The target is UPF0270 protein VCM66_2532 from Vibrio cholerae serotype O1.

Target sequence: MIIPWQEIAPETLDNLIREFVLREGTDYGDIEVSLDEKIAQVRTQLQSGQAVIVYSELHETVDIKCHPF

Starting binder: NPPPPKFRVVAVEVDNITLKNVDRVLEDIYRELLRLAREVPPGESYVVVVVIIAGDLPHSFAVAIRPGISEEELLEKYLKLRKLQKEAVKAAQ

Computed backbone of the complex, before any changes:
């Protein structure tokens, strides 16, 4: 189930993005990109529709899917 | 204009969580879930997104509340999530 990012307060949205970025913990070749830059990239992708927030009822989790098409 | 199904997002953020206060915070969250379950309009659902911040590390979970959810079902979901969130808080210490 897709959750509209607009329904989430900006501060809370940024914390969800930060959790996602930290959980992805793979620094494969991206040493030059800061945590703040990764968060800004994901926020931009959500705002453009390139990423979506997905709720899994089975797992009771919120996740971010980039490139959902 | 969708959506089917209709739902509302309720976002809850709790800062400064430690092992000292985590049980009280999670119990307060459970009480809010119970209140929302009693208030959910027919034909709608709540999706409650909870973010807990322990030592600068955010941890999230989400719970769907549908019309007619039993208190027993909600308690079962809460107890599973409580265990996971307490482990996350412990790891952040």
């Amino acid at each position: 189930m897709i959750i509209p990012w607009q329904e989430i307060a900006p501060e809370t949205l940024d914390n969800l993005i930060r959790e996602f970025v930290l959980r992805e913990g793979t620094d494969y070749g991206d040493i030059e990109v800061s945590l703040d830059e990764k968060i800004a990239q994901v926020r931009t992708q959500l705002q453009s529709g390139q990423a979506v927030i997905v709720y899994s009822e089975l797992h009771e989790t919120v996740d971010i899917k980039c490139h959902p098409f | 204009n969708p959506p089917p199904p209709k739902f509302r997002v309720v976002a809850v953020e709790v800062d400064n969580i430690t092992l000292k206060n985590v049980d009280r915070v999670l119990e307060d969250i459970y009480r809010e879930l119970l209140r929302l379950a009693r208030e959910v309009p027919p034909g709608e659902s709540y999706v409650v997104v909870v973010v807990i911040i322990a030592g600068d590390l955010p941890h999230s979970f989400a719970v769907a509340i549908r019309p007619g959810i039993s208190e027993e079902e909600l308690l079962e979901k809460y107890l599973k999530l409580r265990k996971l969130q307490k482990e996350a808080v412990k790891a952040a210490q």

All structures and binding outcomes here are computer predictions, not measurements.

The first step combines V47L, V49I and K80R. On the binder's second strand, Val47 rests against target Tyr55 and Val49 against target Leu16 and Val62, while helical Lys80 has no steady partner. The calculation slightly favors the trio, which becomes the current lead. Leu47 adds target Ile3, Ile49 adds target Ile8 and Thr12, and Arg80 forms a salt bridge with target Glu60. Fuller hydrophobic packing and charge pairing may both contribute.

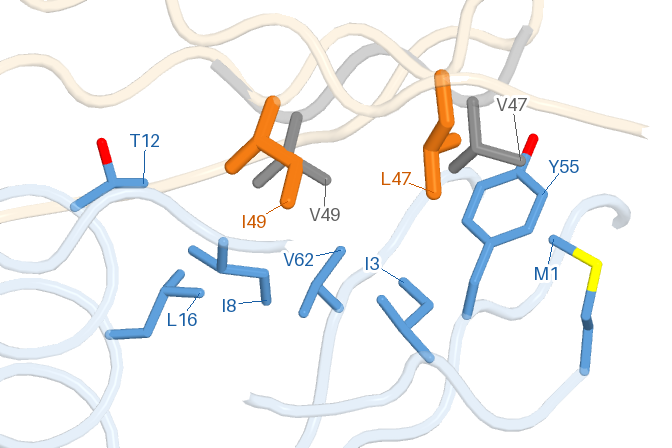
V49I and V47L near target Ile3, Leu16, Tyr55 and Val62, with old side chains gray, new ones orange and target residues blue. In every panel, a dashed line is a polar contact in that particular model; some don't hold up in repeat predictions, and the text doesn't count them.

Next come F7L, H59V and S60I. Binder Phe7 touches target Met1, His59 grazes target Glu19, and Ser60 hydrogen-bonds to that glutamate through both backbone and side chain. This set is disfavored and dropped. Leu7 keeps its contact and Val59 has no steady one, while Ile60 meets target Asn15, Leu16 and Glu19 without either hydrogen bond. Losing those bonds is a plausible cause, though not an isolated one.

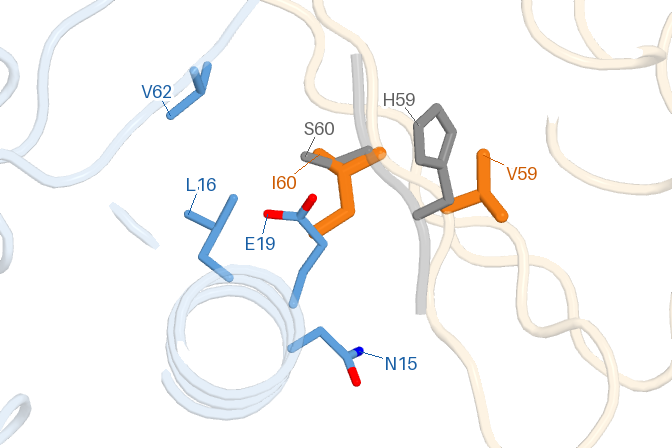
S60I and H59V with target Asn15, Leu16 and Glu19.

S60K and L81K change the same third-strand serine and a helical leucine that leans on target Glu60. The calculation disfavors the pair, so the lead stands. Lys60 and Lys81 form salt bridges with target Glu19 and Glu60, respectively. However, Lys60 sits near the positive target Arg23, and binder Ala62 loses its backbone hydrogen bond to target Glu60, costs that may outweigh the new bridges.

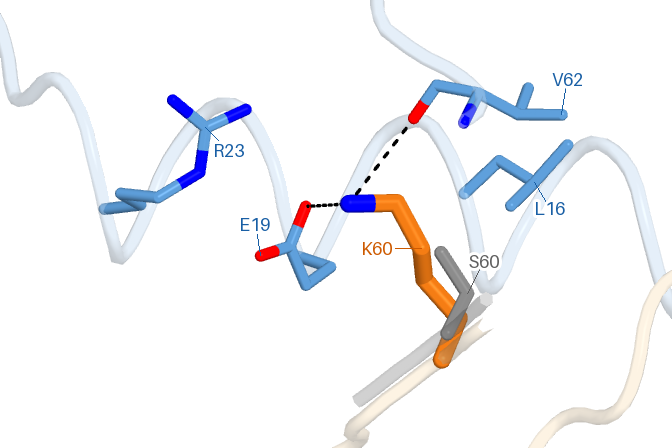
S60K with target Leu16, Glu19, Arg23 and Val62.

I49V returns valine to the position touching target Ile8, Thr12, Leu16 and Val62. The calculation shows no real preference, and Ile49 stays. Valine retains only the Leu16 contact, which suggests that isoleucine's extra reach does not by itself explain the first step's gain.

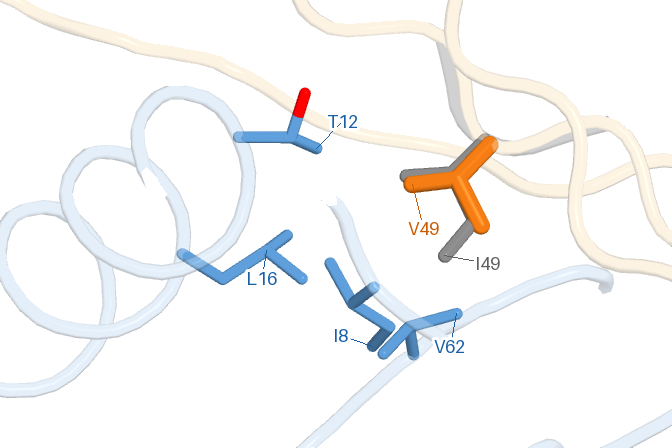
I49V with target Ile8, Thr12, Leu16 and Val62.

S60L alone replaces the serine bonded to target Glu19. It is disfavored, and serine remains. Leu60 lies against target Leu16 and Glu19 but makes neither hydrogen bond, and binder Ile49 loses some packing. Taken with the isoleucine and lysine variants, this suggests that a small hydrogen-bonding side chain suits the site.

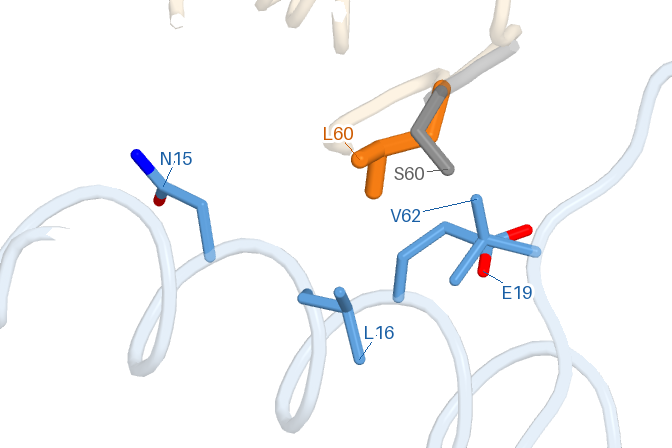
S60L with target Leu16 and Glu19.

A64L enlarges a third-strand alanine resting on target Tyr55. Slightly favored by the calculation, it joins the current lead. Leu64 keeps that contact and shows a backbone hydrogen bond to the tyrosine. That bond comes and goes between models, so better coverage of the aromatic ring seems the likelier reason.

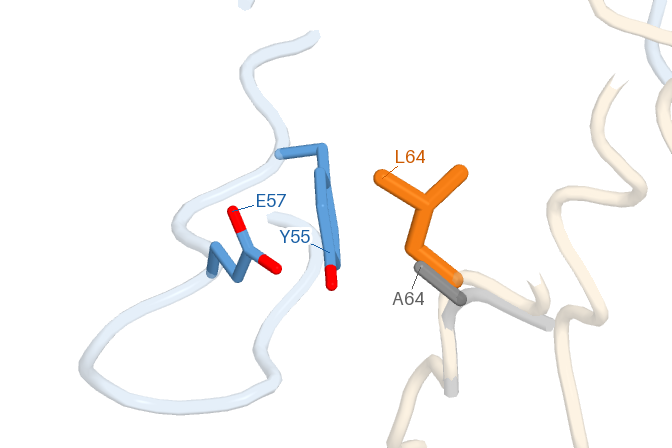
A64L with target Tyr55 and Glu57.

V51A trims a second-strand valine that contacts target Asn15. The calculation disfavors this swap, leaving Val51 in place. Alanine still reaches the asparagine, but binder Glu13 loses its hydrogen bond to it, and binder Lys77 loses its salt bridge to target Glu60. Valine's bulk may help keep the surrounding interface seated.

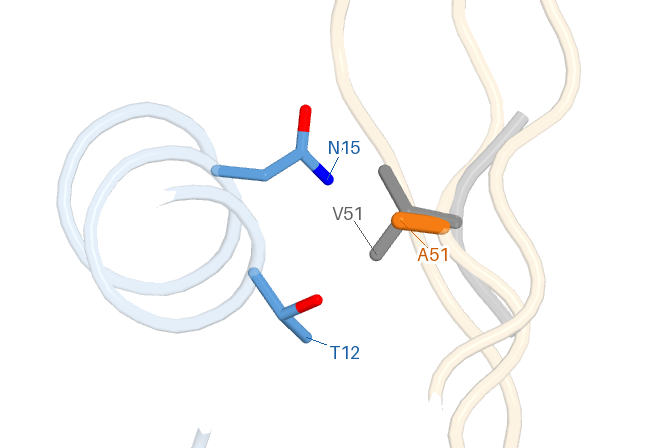
V51A with target Thr12 and Asn15.

D56G and L84R come together. Binder Asp56, in a loop, bonds to target Arg18 through its backbone, and helical Leu84 makes no lasting contact. The result is slightly favored, and both swaps carry forward. Gly56 preserves the backbone bond, while Arg84 reaches the backbone of target His59 and Glu60. Those added hydrogen bonds could explain the gain, although glycine may also relax the loop.

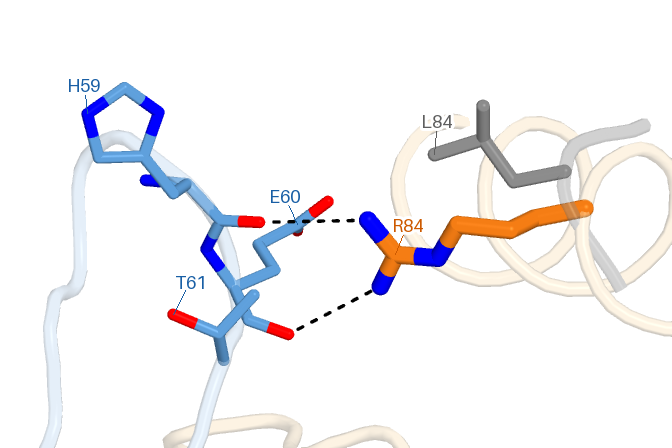
L84R with target His59, Glu60 and Thr61.

F7I and I49N alter the phenylalanine now touching target Met1 and Ile3 and the isoleucine among target Ile8, Thr12, Leu16 and Val62. The calculation strongly disfavors them, and neither is kept. Ile7 holds the same partners, but Asn49 retains only Leu16, adds a hydrogen bond to target Glu19, and the binder shifts position. A polar amide in a largely hydrophobic patch is the likelier culprit.

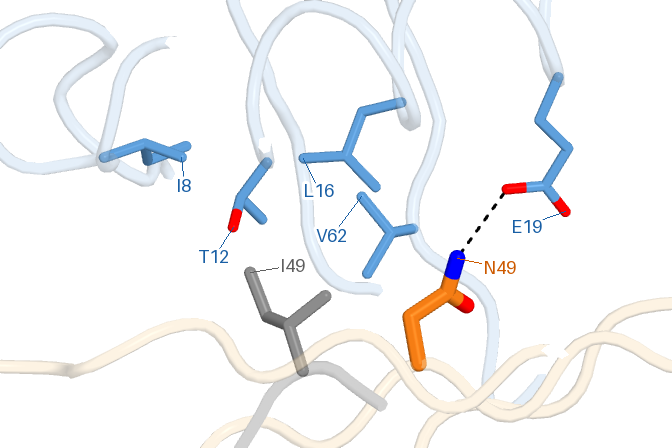
I49N with target Ile8, Thr12, Leu16, Glu19 and Val62.

A62K and L64V change two binder residues lying against target Tyr55, of which Ala62 also pairs backbone to backbone with target Glu60. This combination is strongly disfavored and set aside. The binder can no longer be placed reliably, so its new contacts are unknown. A long, charged lysine may obstruct the strand pairing, though shortening residue 64 could also matter.

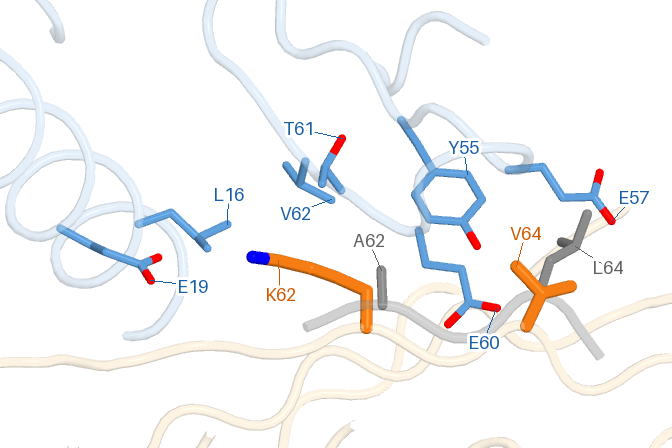
A62K and L64V with target Tyr55, Glu60 and Val62.

The next step makes V9K and R80Y. Binder Val9, on the first strand, touches target Glu7 and Ile8, and Arg80 pairs with target Glu60. The calculation disfavors the variant, and the lead is unchanged. Lys9 gains a salt bridge to target Glu7 but leaves Ile8, while Tyr80 only brushes target His59. The new charge pair apparently fails to repay the lost packing and the lost bridge.

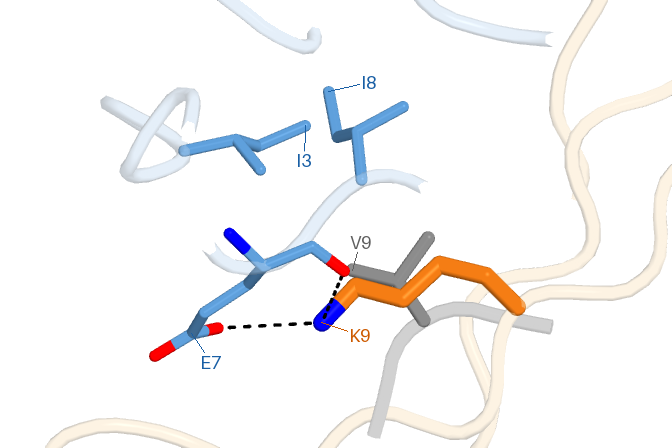
V9K with target Ile3, Glu7 and Ile8.

V63L and L64M involve third-strand neighbors, with Val63 scarcely reaching target Tyr55 and Leu64 lying against it. The pair is favored by the calculation and becomes the current lead. Leu63 remains peripheral, Met64 has both packing and a backbone hydrogen bond with the tyrosine, and binder Ala62 gains contact with target Val62. Flexible methionine may let the strand settle better, but Leu63 could help indirectly.

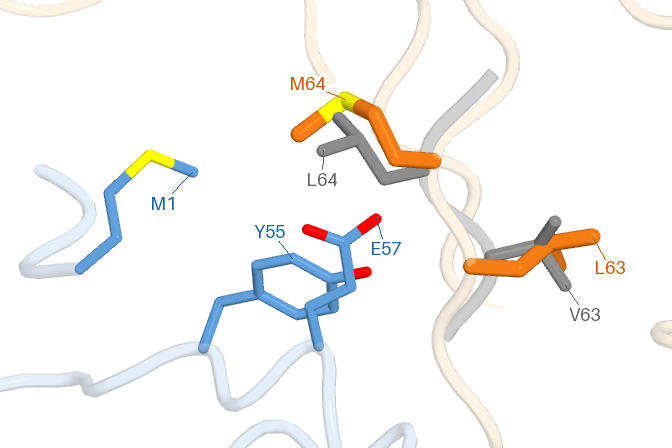
L64M and V63L with target Met1, Tyr55 and Glu57.

L47F and R84Q replace the leucine on target Ile3 and Tyr55 and the arginine bonded to the backbone of target His59 and Glu60. They are disfavored, so both are discarded. Phe47 keeps the same partners, but binder Phe7 loses target Met1 and Ile3, and Gln84 has no stable contact. Crowding by the ring and the missing hydrogen bonds are both reasonable explanations.

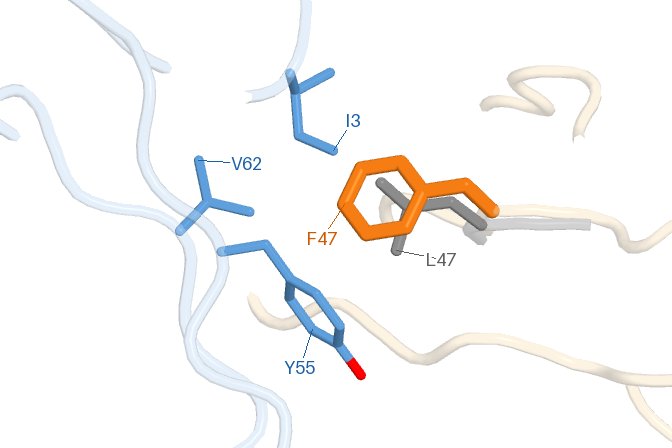
L47F with target Ile3, Tyr55 and Val62.

F61N swaps a third-strand phenylalanine that rests on target Glu60. It is neither favored nor disfavored, and Phe61 stays. Asn61 hardly meets the glutamate, but binder Arg84 gains a salt bridge to it, perhaps offsetting the lost packing.

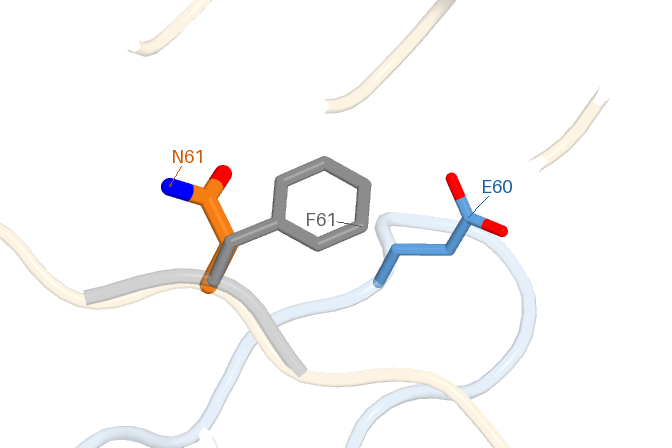
F61N with target Glu60.

R66K changes a loop arginine that forms a salt bridge with target Glu57. The calculation is essentially indifferent, and Arg66 is retained. Lys66 only skims the glutamate, suggesting that this bridge contributes little.

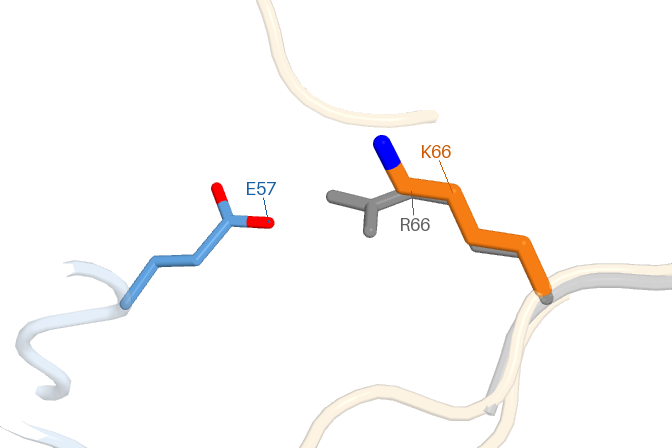
R66K with target Glu57.

The best design carries V47L, V49I, D56G, V63L, A64M, K80R and L84R. The calculation strongly favors it over the start, and its interface is predicted with confidence.

Final binder: NPPPPKFRVVAVEVDNITLKNVDRVLEDIYRELLRLAREVPPGESYLVIVVIIAGGLPHSFALMIRPGISEEELLEKYLRLRKRQKEAVKAAQ

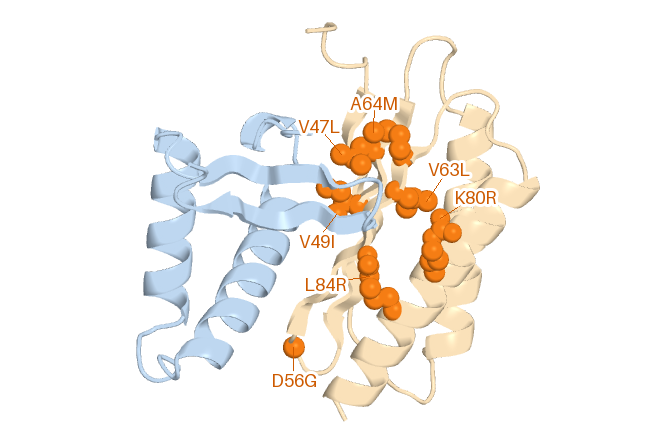
The final complex, with the target pale blue, the binder pale orange and side chains that differ from the start as orange spheres.

For this target, the predictions favor a hydrophobic sheet face on the binder. Phe7, Val9, Leu47 and Ile49 cover target Met1, Ile3, Ile8, Leu16 and Val62, with valine about as good at 49. Target Tyr55 suits a longer nonpolar residue at binder position 64, and valine is preferred to alanine at 51. Binder Ser60 and Ala62 appear best kept small, preserving hydrogen bonds to target Glu19 and the Glu60 backbone. Arginines at binder positions 80 and 84 engage the same Glu60 region, although neither is tested alone, while 61 and 66 tolerate the swaps tried.

The predictions argue against bulky residues at binder position 60. Less certainly, because the swaps come in pairs, they also argue against a polar residue at 49, lysine at 62, and trading existing packing or hydrogen bonds for a new salt bridge.